# Mutating an antibody Fv against an EthD domain-containing protein, round by round

The target is an EthD domain-containing protein from an Acidimicrobiales bacterium.

Target sequence: MVGPDGPAPVEGEGLGDGPVRLIAFVKRREGTTREEFLEHWRDRHGPLIRDTPGLARHIERYEQMAARPGDRSGWDGVAVQQFRSWSDFVGLLSDPAAAAMRADEEAFLDPASTKVVFTADRVVVIGDDALTSDVEMTLDEPVTPLDELSPEGGREPRERSR

Starting antibody, heavy and light variable domains, each numbered sequentially from its first residue: VH: QVQLVESGGGVVQPGRSLRLSCAASGFTFDEPGDHWVRQAPGKGLEWVAIIWFFGGKKYYADSVKGRFTISRDNSKNTLHLQMNSLRAEDTAIYYCARTELEFGLMSFYIIMAVWGQGTTVTVSS VL: QSVLTQPPSVSEAPRQRVTISCSGSSSNIGNYGVNWYQQFPGKAPKLLIYYDSYRRSGVSDRFSGSKSGTSASLAISGLQSEDEAYYYCAAIVGIGNIEVFGGGTKLTVL

The structures, and every change in binding described here, are what a computational model predicts; none of it was measured.

## Round 1: heavy leucine 105 to proline, light tyrosine 32 to serine

The variant with heavy leucine 105 to proline and light tyrosine 32 to serine was predicted to bind the target worse, so the starting design remained the current lead. Heavy Leu105, in CDR-H3, had rested against the target's Glu105, Glu106, Leu109 and Pro111. Light Tyr32, in CDR-L1, had covered the target's Pro96. Neither replacement could be placed reliably by the model. One likely factor is that serine is too small and polar to replace a tyrosine ring over a proline, but the two mutations were never separated.

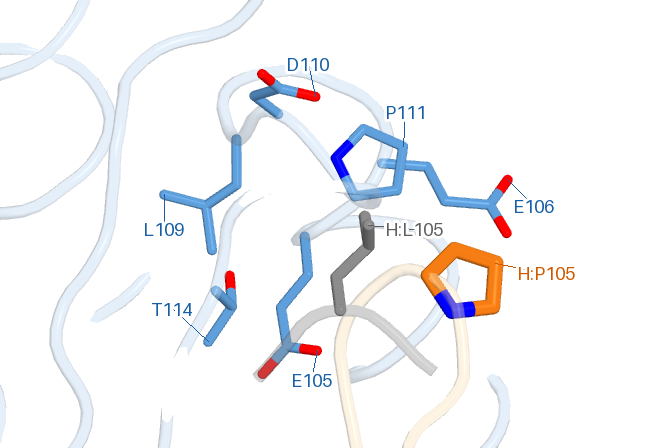
Heavy leucine 105 to proline, with the old side chain in gray, the new one in orange and the target's residues, including Glu105, Glu106, Leu109 and Pro111, in blue. Dashes in these pictures mark polar contacts in a single prediction; the text follows the consensus of the predictions, so the two can differ.

## Round 2: heavy serine 107 to valine, light glycine 94 to valine

It seems that heavy serine 107 to valine plus light glycine 94 to valine, when placed in the current lead, was strongly unfavorable to predicted binding. The lead was kept. Heavy Ser107, in CDR-H3, had only grazed the target's Met101, Arg102 and Glu105, and light Gly94, in CDR-L3, had just brushed its Ser94. The model gave no trustworthy position for either valine. Contacts this light don't explain so large a drop. Valine is bulkier than both original residues, so crowding is a possible cause.

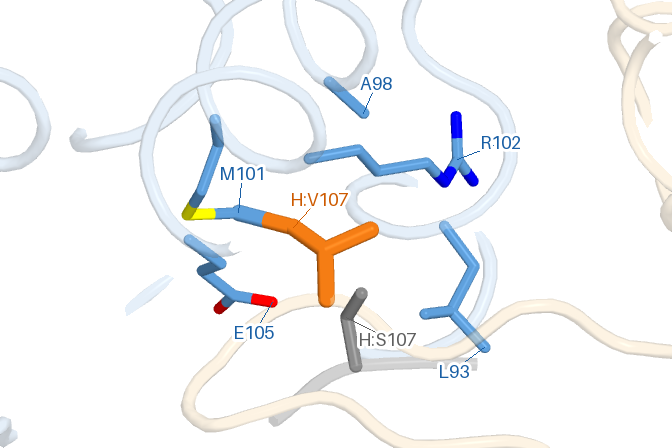
Heavy serine 107 to valine, shown with the target's Leu93, Met101, Arg102 and Glu105.

## Round 3: heavy methionine 106 to proline, light tyrosine 32 to alanine

With heavy methionine 106 to proline and light tyrosine 32 to alanine in place, binding to the target was predicted to be much weaker than for the current lead, which stayed unchanged. Heavy Met106 sits in CDR-H3. Its side chain had lain among the target's Val26, His45, Glu105 and Leu109, while its backbone hydrogen-bonded to Glu105. Light Tyr32 had again been the residue over the target's Pro96. Neither new residue had a dependable modelled position. Proline is shorter and stiffer than methionine, which probably suits this pocket less well, though the light-chain mutation may share the blame.

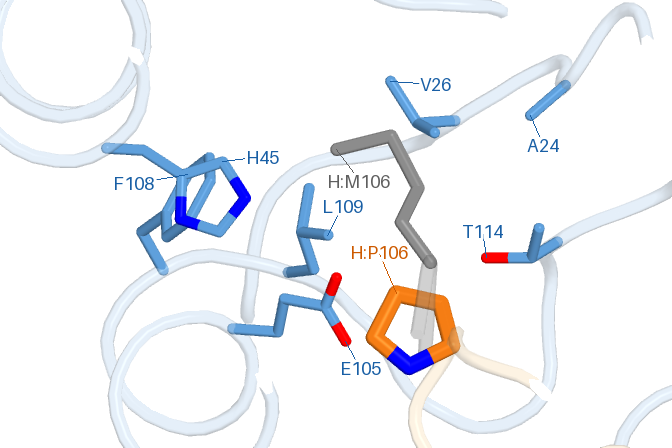
Heavy methionine 106 to proline, shown with the target's Val26, His45, Glu105 and Leu109.

## Round 4: heavy phenylalanine 103 to aspartate, heavy phenylalanine 108 to isoleucine

The variant with heavy phenylalanine 103 to aspartate and heavy phenylalanine 108 to isoleucine was predicted to bind far worse, and the lead did not change. Both residues are in CDR-H3. Phe103 had lain along the target's Thr114, Lys115 and Val116. Phe108 had filled a greasy patch made by Phe89, Leu93, Val116 and Phe118, with its backbone hydrogen-bonded to Arg102. The model could not settle either replacement. Isoleucine is hydrophobic but lacks the broad aromatic ring, a plausible loss at 108. The pair doesn't show how much each mutation cost.

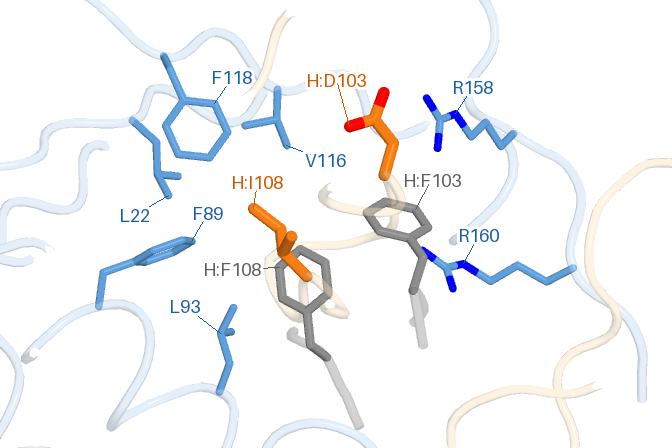
Heavy phenylalanine 108 to isoleucine and heavy phenylalanine 103 to aspartate, shown with the target's Phe89, Leu93, Val116 and Phe118.

## Round 5: heavy phenylalanine 108 to valine, light isoleucine 95 to aspartate

It seems that heavy phenylalanine 108 to valine with light isoleucine 95 to aspartate, when placed in the current lead, was unfavorable to predicted binding. The lead stood. Heavy Val108 kept its contacts with the target's Phe89 and Leu93 and its backbone hydrogen bond to Arg102, but no longer reached Val116 or Phe118, presumably because valine is smaller. In CDR-L3, light Ile95 had pressed on Gly91; Asp95 only skimmed Pro4 and Ser94. The antibody also shifted on the target. Heavy Phe27 and Phe29 picked up new contacts, which evidently did not compensate.

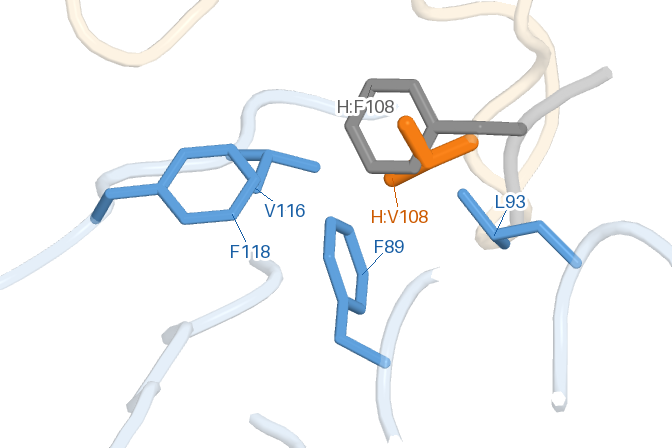
Heavy phenylalanine 108 to valine, shown with the target's Phe89, Leu93, Val116 and Phe118.

## Round 6: light tyrosine 54 to serine, light isoleucine 95 to leucine

With light tyrosine 54 to serine and light isoleucine 95 to leucine in place, binding to the target was predicted to be much weaker than for the current lead, so neither was carried forward. Light Tyr54, in CDR-L2, had hydrogen-bonded to the target's Glu106, and light Ile95 had touched its Gly91. Neither replacement was placed with confidence. Leucine matches isoleucine in size and greasiness, so neither property explains a loss there. The contacts leave the size of this drop unexplained.

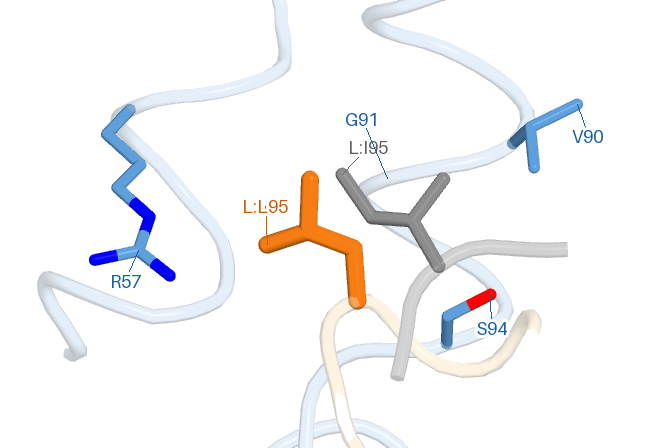
Light isoleucine 95 to leucine, laid onto the earlier design's pose, with the target's Arg57, Val90, Gly91 and Ser94.

## Round 7: heavy phenylalanine 54 to tyrosine, heavy leucine 105 to isoleucine

The variant with heavy phenylalanine 54 to tyrosine and heavy leucine 105 to isoleucine was predicted to bind the target better, and it became the current lead. Tyr54, in CDR-H2, held the same ground as Phe54, against the target's Leu15 and Trp86. Ile105 likewise kept Glu105, Glu106, Leu109 and Pro111, and its backbone gained a hydrogen bond to Thr114. Heavy Asn74 also came to rest on Leu15. Both swaps preserved the side chain's basic character, aromatic at 54 and hydrophobic at 105, which probably helped retain the contacts. The gain can't be divided between them.

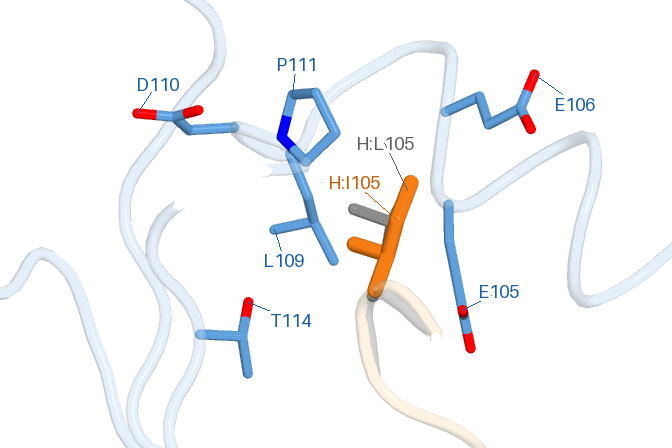
Heavy leucine 105 to isoleucine, shown with the target's Glu105, Glu106, Leu109, Pro111 and Thr114.

## Round 8: heavy glycine 104 to isoleucine

It seems that heavy glycine 104 to isoleucine, when placed in the current lead, was unfavorable to predicted binding, and the lead was retained. This CDR-H3 position had no steady contact with the target before or after. The pose moved: heavy Ser107 gained a hydrogen bond to the target's Glu105 and a contact with Arg102, while heavy Asn74 lost Leu15. Those changes don't account for the result. Since the mutation was tested alone, though, the predicted penalty belongs to it.

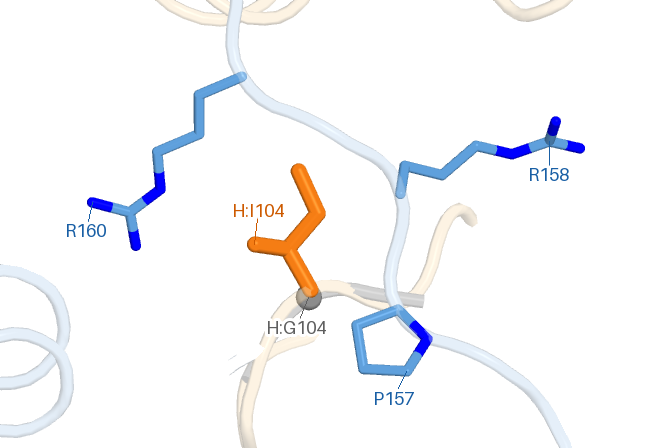
Heavy glycine 104 to isoleucine, shown with the target's Pro157, Arg158 and Arg160.

## Round 9: heavy phenylalanine 53 to serine, heavy tyrosine 54 to leucine

With heavy phenylalanine 53 to serine and heavy tyrosine 54 to leucine in place, binding to the target was predicted to be far weaker than for the current lead, which therefore held. Both positions are in CDR-H2. Phe53 had made only slight contact with the target's Leu15, whereas Tyr54 had leaned on Leu15 and Trp86. The model had no reliable placement for either substitute. Leucine cannot offer Trp86 an aromatic partner, which may be part of the problem, but the serine was never tested apart from it.

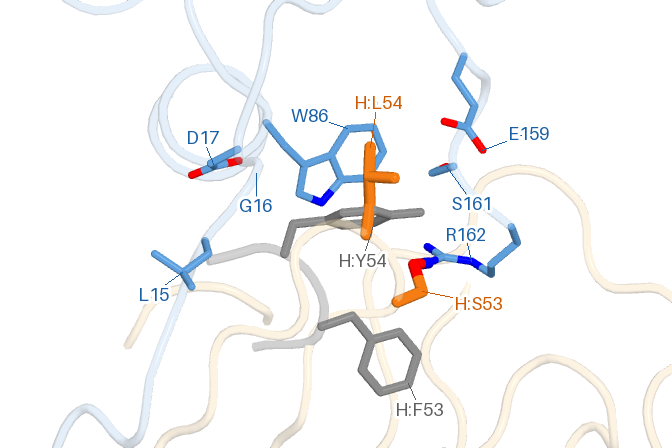
Heavy tyrosine 54 to leucine and heavy phenylalanine 53 to serine, shown with the target's Leu15, Gly16, Asp17 and Trp86.

## Round 10: heavy tyrosine 54 to leucine, heavy methionine 106 to glutamine

The variant with heavy tyrosine 54 to leucine and heavy methionine 106 to glutamine was predicted to bind worse, leaving the current lead in place. Leu54 still met the target's Leu15 and Trp86 and added Gly16. Gln106 kept Val26, Glu105, Leu109 and the backbone hydrogen bond to Glu105, but gave up Ala24 and His45. The shifted pose also cost heavy Asn74 its contact with Leu15 and heavy Phe103 its contact with Val116. Glutamine's polarity probably suits the greasy part of the 106 site less than methionine does, though Leu54 may have contributed.

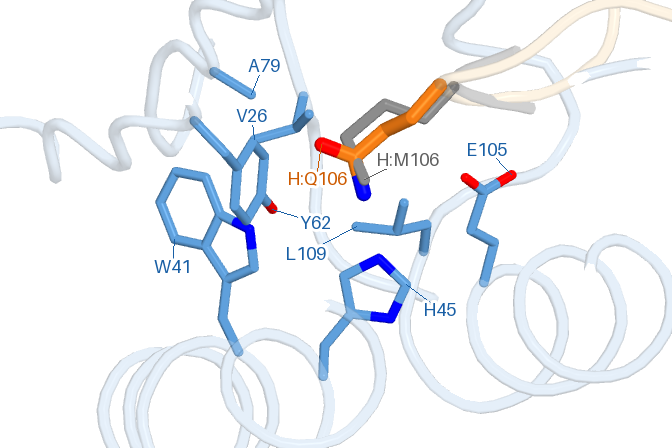
Heavy methionine 106 to glutamine, shown with the target's Val26, His45, Glu105 and Leu109.

## Round 11: heavy tyrosine 54 to phenylalanine, light isoleucine 95 to serine

It seems that heavy tyrosine 54 to phenylalanine with light isoleucine 95 to serine, when placed in the current lead, was unfavorable to predicted binding, and both were dropped. Phe54 stayed on the target's Trp86 but lost Leu15. Light Ile95 had covered Val90, Gly91 and Ser94; Ser95 merely grazed Asp5 and Ser94, as might be expected of a smaller, more polar side chain. The pose shifted, and heavy Trp47, Lys58 and Tyr59 gained contacts with the target's Pro7, Val10 and Ala8. These did not rescue the prediction.

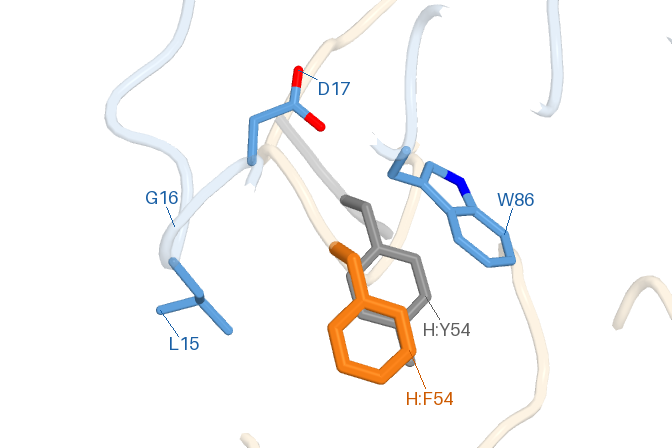
Heavy tyrosine 54 to phenylalanine, shown with the target's Leu15, Gly16, Asp17 and Trp86.

## Round 12: heavy serine 107 to tryptophan, light isoleucine 95 to valine

With heavy serine 107 to tryptophan and light isoleucine 95 to valine in place, binding to the target was predicted to be weaker than for the current lead, which was kept. Trp107 made more contacts than Ser107 had, reaching the target's Gln81, Leu92 and Met101 and hydrogen-bonding to Glu105. Its neighbors paid: heavy Phe103 lost Thr114, and the backbone hydrogen bonds of Ile105 to Thr114 and Met106 to Glu105 disappeared. Tryptophan's bulk may have displaced the loop. Light Val95 kept only Ser94, so it may also have hurt.

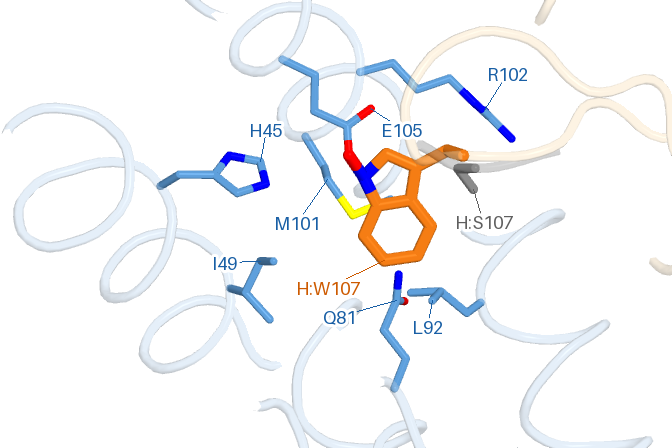
Heavy serine 107 to tryptophan, shown with the target's Gln81, Leu92, Met101 and Glu105.

## Round 13: heavy glycine 55 to serine, light tyrosine 54 to arginine

The variant with heavy glycine 55 to serine and light tyrosine 54 to arginine was predicted to bind the target far better, and it took over as the current lead. In CDR-H2, Gly55 had hydrogen-bonded through its backbone to the target's Leu15. Ser55 instead sat against Asp17, and the backbone of neighboring Tyr54 bonded to Leu15 and Gly16. A small polar residue is a reasonable match for acidic Asp17. Light Arg54 lost tyrosine's hydrogen bond to Glu106 and found no steady partner, so its contribution is unclear, and the contacts don't fully explain so large a gain.

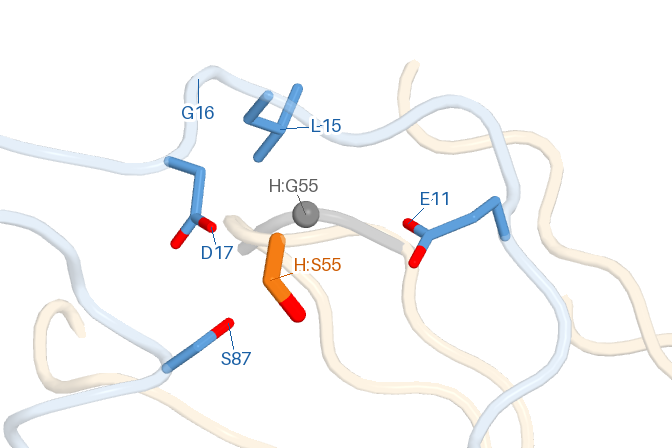
Heavy glycine 55 to serine, shown with the target's Leu15, Gly16, Asp17 and Ser87.

## Round 14: heavy phenylalanine 103 to glutamine

It seems that heavy phenylalanine 103 to glutamine, when placed in the current lead, was favorable to predicted binding, and the mutation was carried forward in a new lead. Phe103 had lain on the target's Thr114 and Val116. The Gln103 side chain traded that for a hydrogen bond to the backbone of Thr114, an interaction phenylalanine's side chain cannot normally make. Nearby, the backbone of Ser107 gained a hydrogen bond to Glu105, while that of Ile105 lost its bond to Thr114. As the only mutation, glutamine earns the predicted gain.

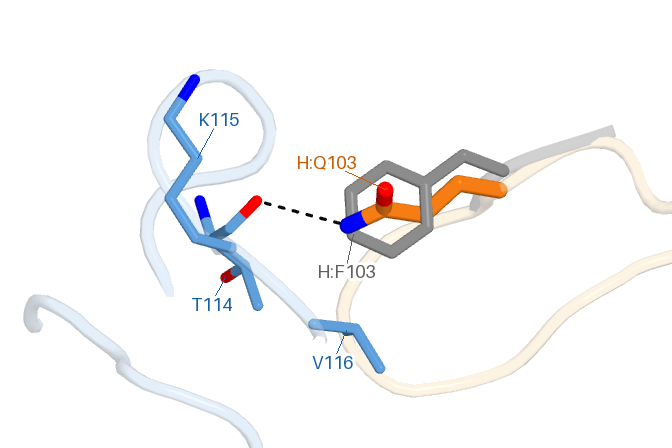
Heavy phenylalanine 103 to glutamine, shown with the target's Thr114, Lys115 and Val116.

## Round 15: heavy serine 55 to asparagine, heavy isoleucine 105 to aspartate

With heavy serine 55 to asparagine and heavy isoleucine 105 to aspartate in place, binding to the target was predicted to be far weaker than for the current lead, which was not replaced. Asn55 kept the contact with the target's Asp17 and added a hydrogen bond to Ser87. Asp105 kept only Glu105, losing Glu106, Leu109 and Pro111 as packing partners. It also put a negative charge close to both glutamates, and that repulsion is the likelier culprit, although asparagine was not cleared separately.

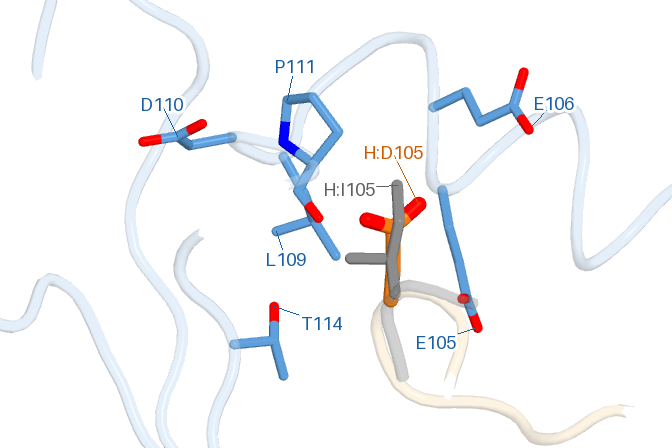
Heavy isoleucine 105 to aspartate, shown with the target's Glu105, Glu106, Leu109, Pro111 and Thr114.

## What this target wants from a binder

The best design overall was the lead from round 14, predicted to bind far better than the start. It carries heavy Tyr54, Ser55, Gln103 and Ile105, and light Arg54.

Final antibody: VH: QVQLVESGGGVVQPGRSLRLSCAASGFTFDEPGDHWVRQAPGKGLEWVAIIWFYSGKKYYADSVKGRFTISRDNSKNTLHLQMNSLRAEDTAIYYCARTELEQGIMSFYIIMAVWGQGTTVTVSS VL: QSVLTQPPSVSEAPRQRVTISCSGSSSNIGNYGVNWYQQFPGKAPKLLIYYDSRRRSGVSDRFSGSKSGTSASLAISGLQSEDEAYYYCAAIVGIGNIEVFGGGTKLTVL

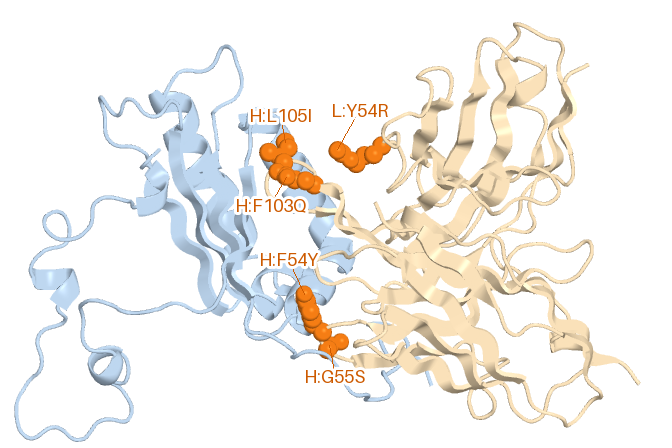
The whole final complex, with the target in pale blue, the antibody in pale orange and the side chains that differ from the start as orange spheres.

The predictions favor a heavy chain that does most of the work. In CDR-H3, position 108 wants phenylalanine for the greasy patch around the target's Leu93, Val116 and Phe118; both smaller hydrophobic replacements came out worse, always with a partner mutation. Position 106 favors methionine over proline or glutamine, with the same caveat. Position 105 suits a hydrophobic side chain such as isoleucine, and a negative charge beside the target's Glu105 and Glu106 looks best avoided.

Two CDR-H3 lessons rest on single mutations: glutamine beat phenylalanine at 103, and glycine beat isoleucine at 104. At 107, serine outlasted valine and tryptophan, so bulk there looks risky.

In CDR-H2, an aromatic residue at 54, preferably tyrosine, suits the target's Leu15 and Trp86, and a small polar serine at 55 suits Asp17. Support for both comes from paired mutations.

On the light chain, isoleucine 95 outlasted aspartate, leucine, serine and valine, and tyrosine 32 outlasted serine and alanine, again never tested alone. Arginine at light 54 belongs to the best design, but its own value remains unproven even within the model.